Scientist: The target is a hydrogenase maturation protease from sulfur-oxidizing symbionts.

Target sequence: MPPILLIGYGNLARGDDALGPLLLDRIRPWIKQQGLPVDLLQEHQLQAELIMDLRERDLVIFIDASVGINSAIDFRRVEPEDNSSFTTHAVSPGTLLKTCINLYAEAPADTYVLSIRGYDFSLGEALSQQAAENLVAAIEFLKKHLNKRITETTGKPA

Starting minibinder: MTPDEDLFMREALRQFLAAYDEGVARTGVELTPSEFVEAFQEAIAPALESPGLYQEILDEGRRR

Modelled complex:
Amino acid sequence: MPPILLIGYGNLARGDDALGPLLLDRIRPWIKQQGLPVDLLQEHQLQAELIMDLRERDLVIFIDASVGINSAIDFRRVEPEDNSSFTTHAVSPGTLLKTCINLYAEAPADTYVLSIRGYDFSLGEALSQQAAENLVAAIEFLKKHLNKRITETTGKPA
Amino acid sequence: MTPDEDLFMREALRQFLAAYDEGVARTGVELTPSEFVEAFQEAIAPALESPGLYQEILDEGRRR
Repeated sequence: MPPILLIGYGNLARGDDALGPLLLDRIRPWIKQQGLPVDLLQEHQLQAELIMDLRERDLVIFIDASVGINSAIDFRRVEPEDNSSFTTHAVSPGTLLKTCINLYAEAPADTYVLSIRGYDFSLGEALSQQAAENLVAAIEFLKKHLNKRITETTGKPA
Repeated sequence: MTPDEDLFMREALRQFLAAYDEGVARTGVELTPSEFVEAFQEAIAPALESPGLYQEILDEGRRR
């Protein structure tokens, strides 16, 4: 099982909510060309079954759209959450992480959210122009992050 | 974890999540992540002790 997992999630039919899935579509060719040990999971929304996919990972990055950030992207560590109710769909990354820890007594060594700023979430709309620009920034950030991580673990520059 | 153990756990979790959703719809009672895991572990314990039940769950997982 690849040690790196990218989970891009959002509703493809709702404008800028497609940012997470679209990032995966855009980065997949580069990941394959570079031969990187990365799994890509594309989801409409986070479902509780994903706890099974977090096992035995060194790095997990959740990728979604956000209206709550002032920059093009935000990259932050996920903390385990036990204060919220467990739900089976639209579950948070923190809840997934906490549940994984409780079930397996282990977690991915590093777990992050990469948030991409979105603006228009209307049903049936394409990405807004500003969201499309932020998507490019997110792709460049993620490529650099993955290259740095692979270099640090293998000593081989990408 | 072996491939069969992983498949068993995935199918067991899927079945339990469906039962959990039905329980929440009926009672309105939601669990914390810690409580959910305790309930799940109690629910699968019989299958871990019964080769026949374990195999039924594993076979259902293979059909997916």

The structures and outcomes here are computed predictions, with no binding measurements behind them.

Binder Y20 hydrogen-bonds to the backbone of target F86 and contacts F86 and T88, while binder S34 hydrogen-bonds to target D82 and N102. Does Y20A/S34A leave predicted affinity intact?

Colleague: No, predicted affinity drops. A20 has no lasting contact and A34 only grazes target N102. The lost hydrogen bonds probably matter, though either mutation could be responsible.

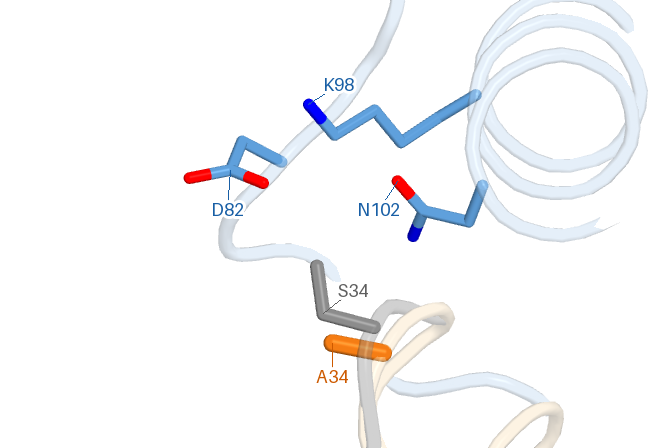
S34A near target D82, K98 and N102, with the old side chain gray, the new one orange and target residues blue. Dashes in these pictures mark polar contacts in a single prediction; the description keeps to bonds found in a majority of the models.

Scientist: L17, in the first helix, lies against target A48, E49, F86 and T88. F36, in the second, meets target F86. Would L17F/F36L lose grip?

Colleague: Yes, its modelled grip loosens. F17 loses target E49, L36 keeps F86, and binder Y20 leaves target T88. Both mutations stay hydrophobic, so shape may be the problem.

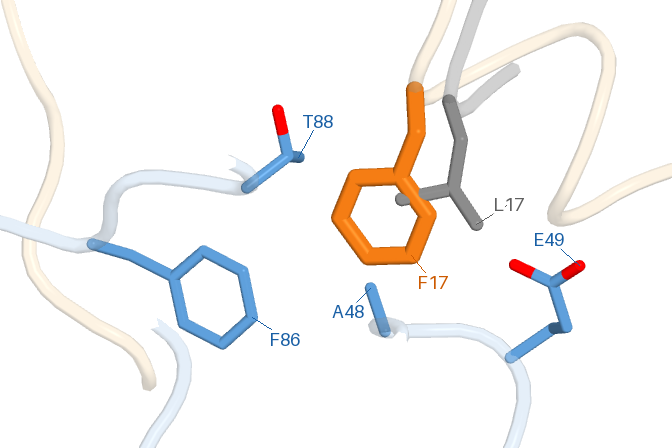
L17F beside target A48, E49, F86 and T88.

Scientist: D21 hydrogen-bonds to target T88. If we introduced D21E/F36H, also replacing the ring against target F86, should we expect improvement?

Colleague: No, expect a steep decline, with no reliable placement on the target. Glutamate may overreach the hydrogen bond, or histidine may be too polar for F86.

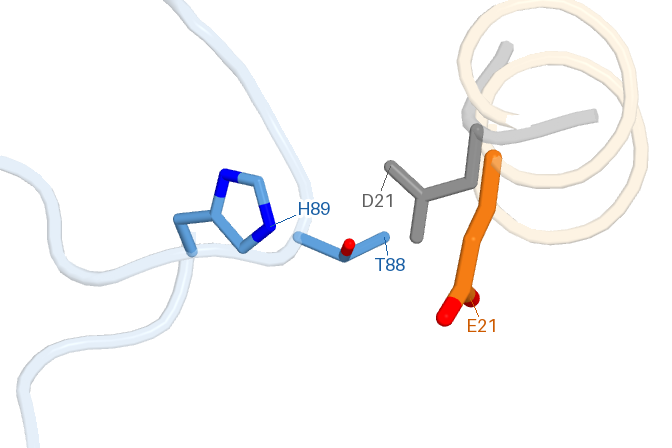
D21E beside target T88 and H89.

Scientist: L31, in the connecting loop, forms a backbone hydrogen bond with target F86. Would ordering L31N give me a better binder?

Colleague: No, a roughly equivalent one is predicted, so we keep leucine. The bond survives, presumably because asparagine supplies the same backbone atoms.

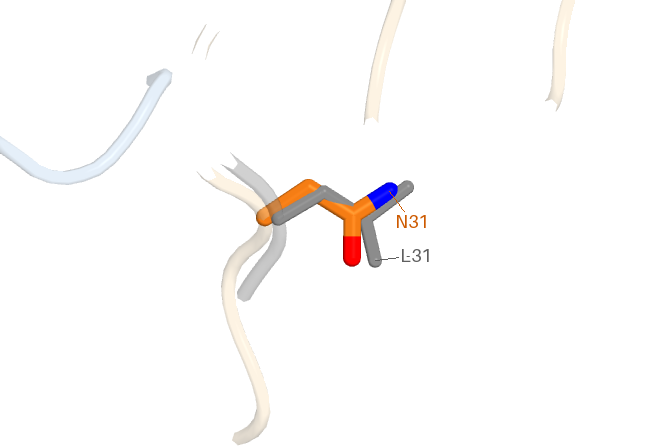
L31N, with no target residue close enough to show.

Scientist: Could you tell me whether F36I alone, changing that contact with target F86, makes a weaker binder?

Colleague: Yes, it is predicted to be weaker. I36 still reaches F86, but binder M9 loses target M52, and binder P33 trades target K98 for F86. A branched side chain probably fits less well than a flat ring.

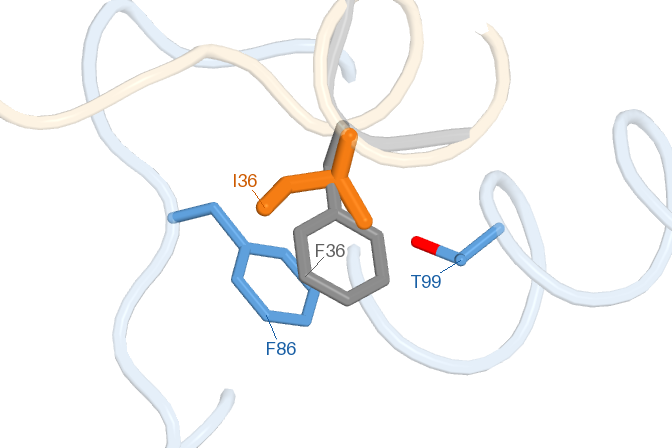
F36I beside target F86 and T99.

Scientist: Loop residue E30 hydrogen-bonds to target S85, while A45, in the second helix, has no regular target contact. Does E30R/A45R leave affinity intact?

Colleague: Predicted affinity actually increases, making this the working design. R30 rests against target S85 without the hydrogen bond, and R45 stays off the interface. The contacts don't explain the gain, and neither mutation can claim it alone.

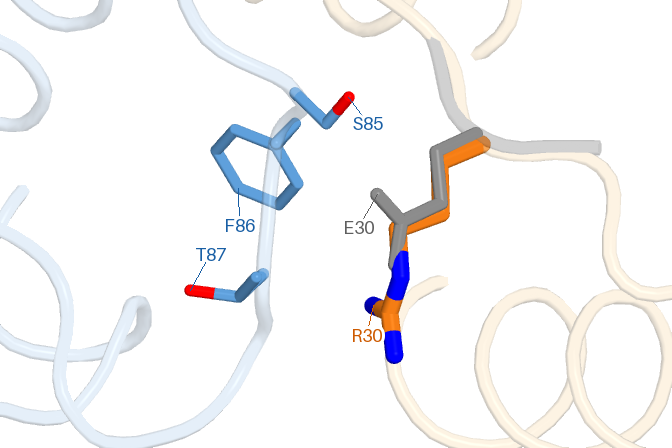
E30R beside target S85, F86 and T87.

Scientist: At the start of the second helix, P33 touches target D82 and K98, and S34 bonds to D82 through both backbone and side chain. Would P33D/S34P lose grip?

Colleague: Yes, the predicted grip loosens. Neither new residue holds a contact, the binder shifts, and its Y20 lets go of target F86. Proline lacks the hydroxyl and amide hydrogen that serine offers, and aspartate may repel target D82.

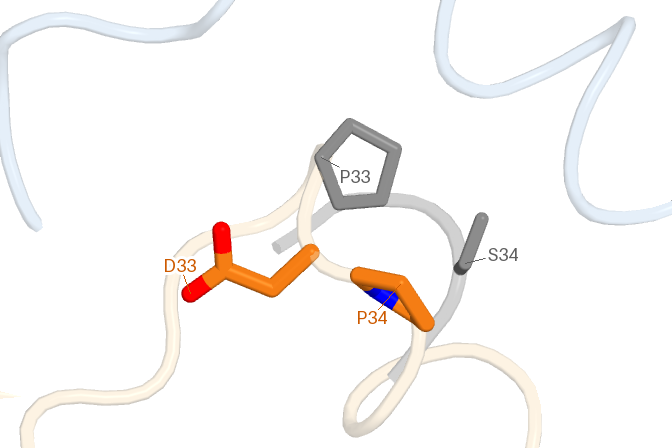
P33D/S34P, with the earlier binder overlaid on the variant's pose and no target residue near enough to show.

Scientist: V29, in the loop, makes no consistent contact with the target. Should we expect V29R to improve the binder?

Colleague: Yes, improvement is expected, and it joins the working design. R29 makes no consistent contact either, so the interface offers no direct explanation.

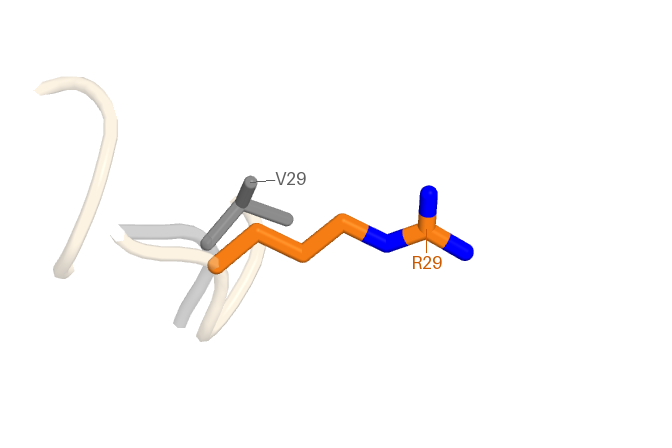
V29R, with no target residue within drawing range.

Scientist: R30 now lies against target S85 and T87. Would ordering R30A give me a better binder?

Colleague: No, a worse one is predicted. A30 only brushes target S85 and F86. A methyl group probably offers too little to this hydroxyl-rich loop.

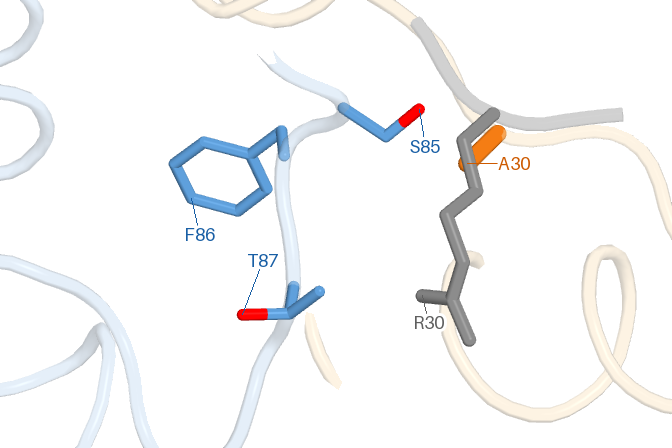
R30A beside target S85, F86 and T87.

Scientist: I wonder whether F36L by itself, opposite target F86, weakens the binder.

Colleague: Yes, the model predicts a weaker binder. L36 still touches F86, so the contact list doesn't reveal why. As with isoleucine, I suspect the missing aromatic face.

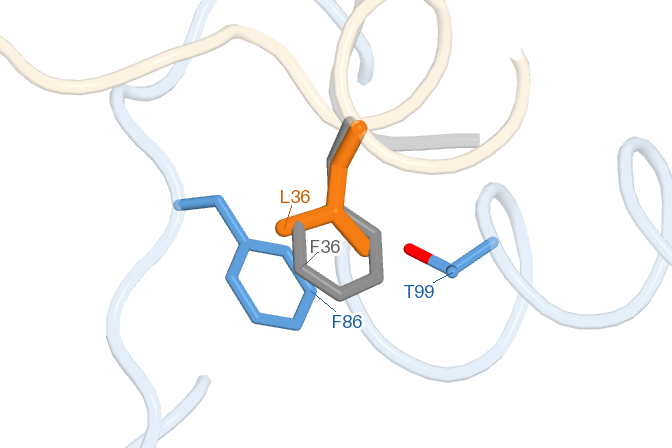
F36L beside target F86 and T99.

Scientist: V37, in the second helix, started out against target T99, N102 and L103. Does R30S/V37L, which also changes the contact with target S85 and T87, leave affinity intact?

Colleague: Predicted affinity actually rises, and both mutations enter the working design. S30 hydrogen-bonds to target S85, and L37 rests on target N102. Binder L13, P33 and F36 gain target L103, F86 and T99 respectively, while binder M1 and M9 lose contacts. The hydrogen bond or the resettled packing could account for the gain.

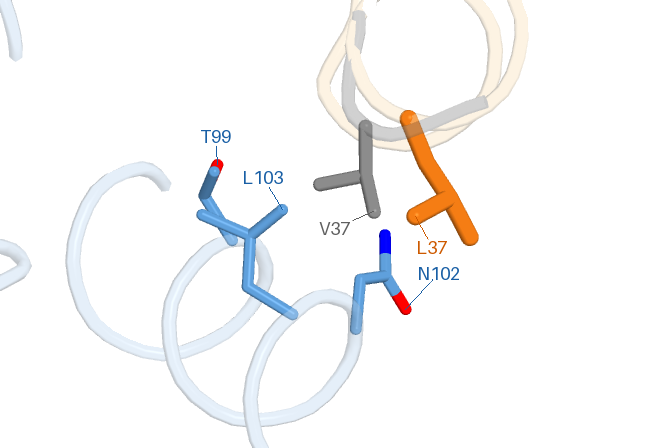
V37L beside target T99, N102 and L103.

Scientist: With S34 bonded to target D82 and L37 against target N102, would S34N/L37A lose grip?

Colleague: Yes, its modelled grip loosens sharply. N34 merely skims D82 and N102. A37 touches target N102 and L103, but binder P33 loses target F86 and T95. The broken bonds to D82 are a likely cause, though alanine's small size may contribute.

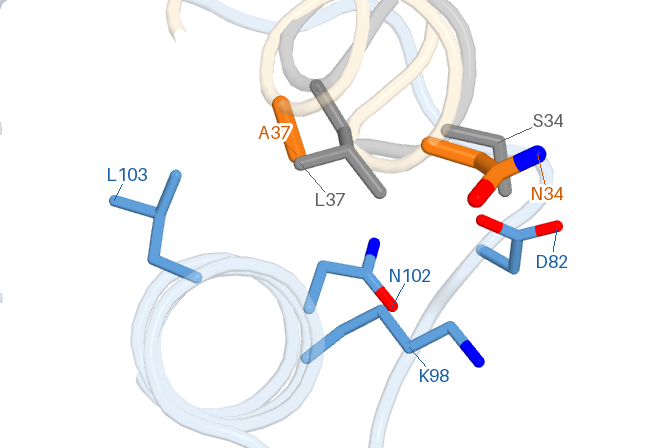
S34N/L37A near target D82, K98, N102 and L103.

Scientist: F36 now contacts target F86 and T99, and F40, a helical turn along, meets target L103. Should we expect improvement from F36V/F40M?

Colleague: No, expect a large decline, with no dependable bound arrangement. Removing both rings probably strips too much from the hydrophobic face.

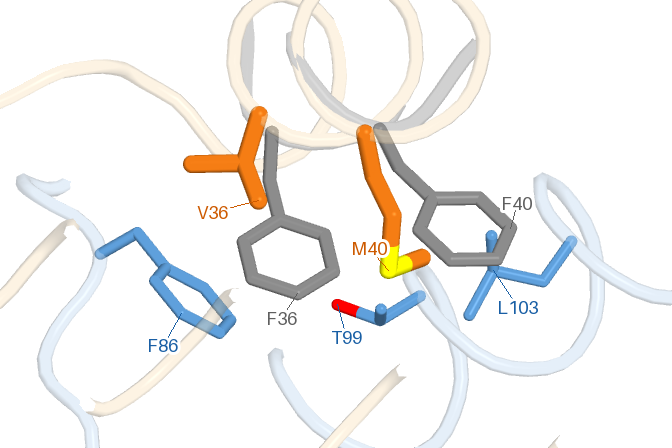
F36V/F40M near target F86, T99 and L103.

Scientist: Loop residue T32 touches target S84. Would ordering T32E/F36E, again replacing the ring against target F86 and T99, give me a better binder?

Colleague: No, a much worse one is predicted. E32 has no stable contact. E36 hydrogen-bonds to target S85, F86 and T87, but the binder shifts and its L17 leaves target A48 and E49. The new polar bonds apparently cannot make up for the lost packing.

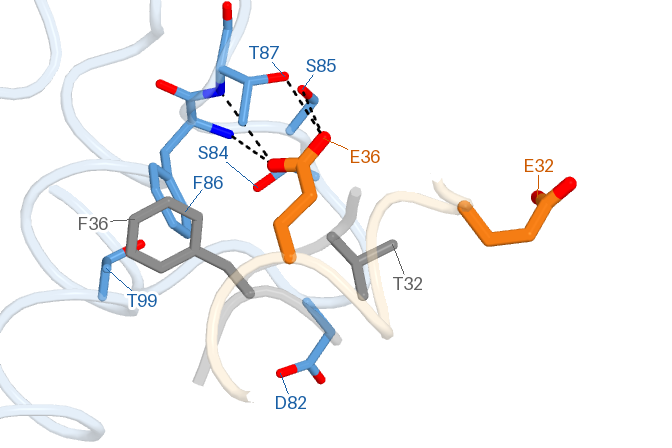
T32E/F36E near target D82, S84, S85, F86, T87 and T99.

Scientist: P33 now nestles among target D82, F86, T95, K98 and T99, with a backbone bond to N102, which L37 also touches. Might P33S/L37H make a weaker binder?

Colleague: Yes, far weaker in the prediction. S33 and H37 hydrogen-bond to the backbone of target N83 and N102 respectively, but proline's contacts vanish, as does binder S34's backbone bond to target D82. Proline may both fill that niche and position S34, though the histidine could share the blame.

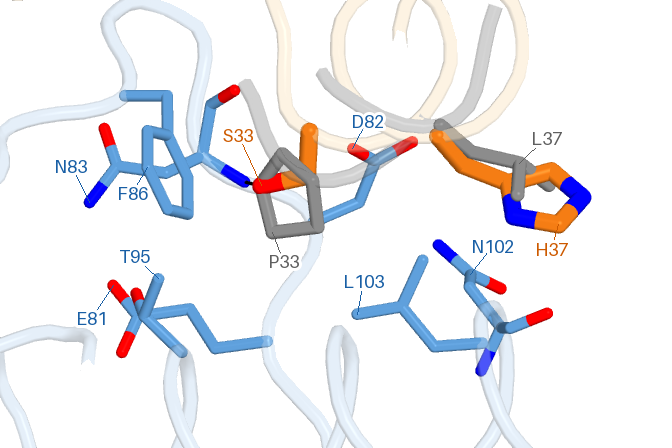
P33S/L37H near target E81, D82, N83, F86, T95, N102 and L103.

Scientist: L17 currently sits against target A48 and E49. Does L17V leave affinity intact?

Colleague: No, predicted affinity falls steeply, and the binder's position becomes uncertain. Valine is shorter and less suited to a helix, so it may fail to reach this patch or unsettle the first helix.

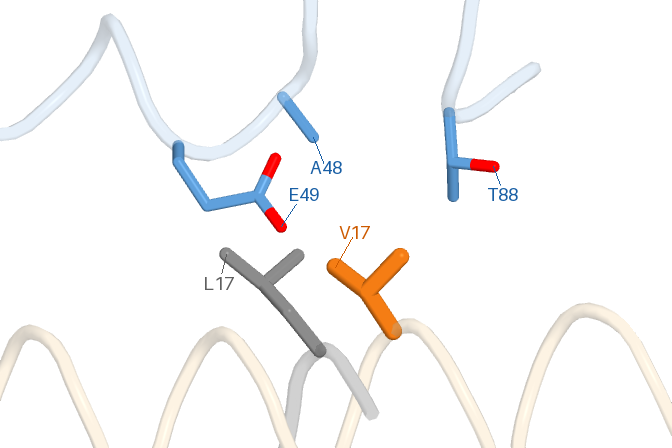
L17V beside target A48, E49 and T88.

Scientist: Would L31A/F36L lose grip, given L31's backbone bond to target F86 and F36's contacts with target F86 and T99?

Colleague: Yes, the predicted grip loosens greatly, and no convincing complex emerges. F36L alone cost less in an earlier design, which hints that side-chain size at 31 matters too, even though asparagine was tolerated.

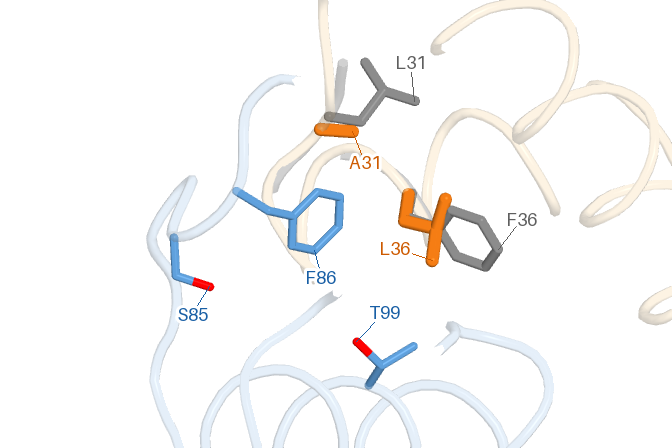
L31A/F36L near target S85, F86 and T99.

Scientist: L17 meets target A48 and E49, and L37 meets target N102. If we introduced L17F/L37A, should we expect improvement?

Colleague: No, expect a large decline. F17 adds target F86 and T88, and A37 adds target L103, so lost contacts don't explain it. Each mutation also appeared in another weaker variant, but neither has been isolated.

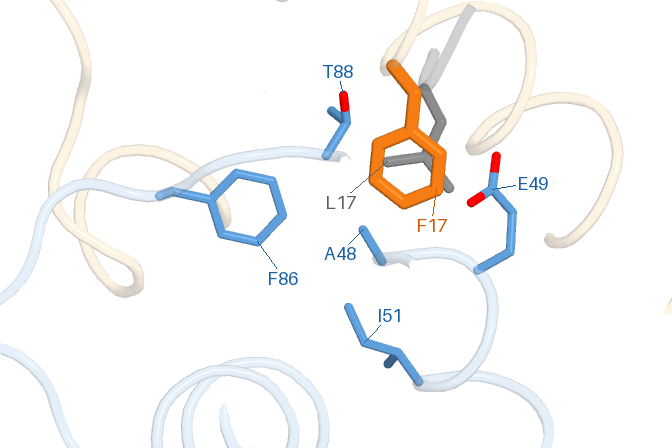
L17F beside target A48, E49, I51, F86 and T88.

Scientist: Which design comes out best overall?

Colleague: The working design, carrying V29R/E30S/V37L/A45R relative to the start. It is predicted to bind far better, with a confidently modelled interface.

Final sequence: MTPDEDLFMREALRQFLAAYDEGVARTGRSLTPSEFLEAFQEAIRPALESPGLYQEILDEGRRR

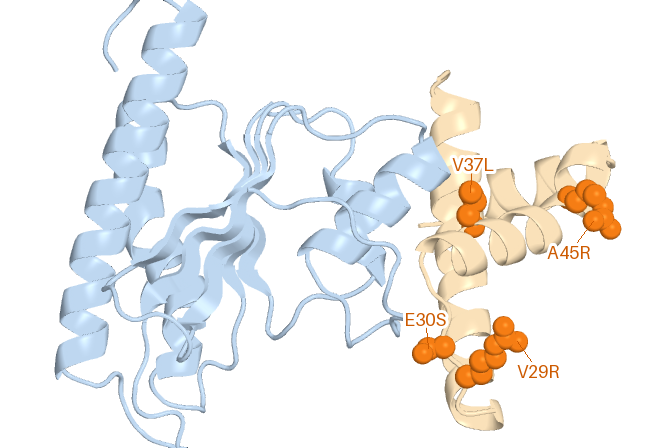
The final complex, with the target pale blue, the binder pale orange and side chains that differ from the start as orange spheres.

Scientist: So what does this target want from a binder?

Colleague: The predictions favor a hydrophobic face with closely fitted shapes. The clearest cases are binder F36, an aromatic ring against target F86 and T99, and binder L17 against target A48 and E49. Binder L13, L37 and F40 extend that face over target M52, N102 and L103.

They also favor gripping the target loop from D82 to T88. Binder P33 supplies a compact ring, and S34 a small hydrogen-bond donor for target D82. Binder Y20 and the backbone of 31 bond to target F86, S30 to target S85, and D21 to target T88. Evidence for most of these comes from paired mutations, so their individual weights are uncertain. The arginines at binder 29 and 45 come from improved variants but have no evident interface role.

The predictions argue against replacing binder F36, shortening L17 or putting alanine at 30, and less directly against disturbing P33 and S34 or trading hydrophobic packing for extra hydrogen bonds.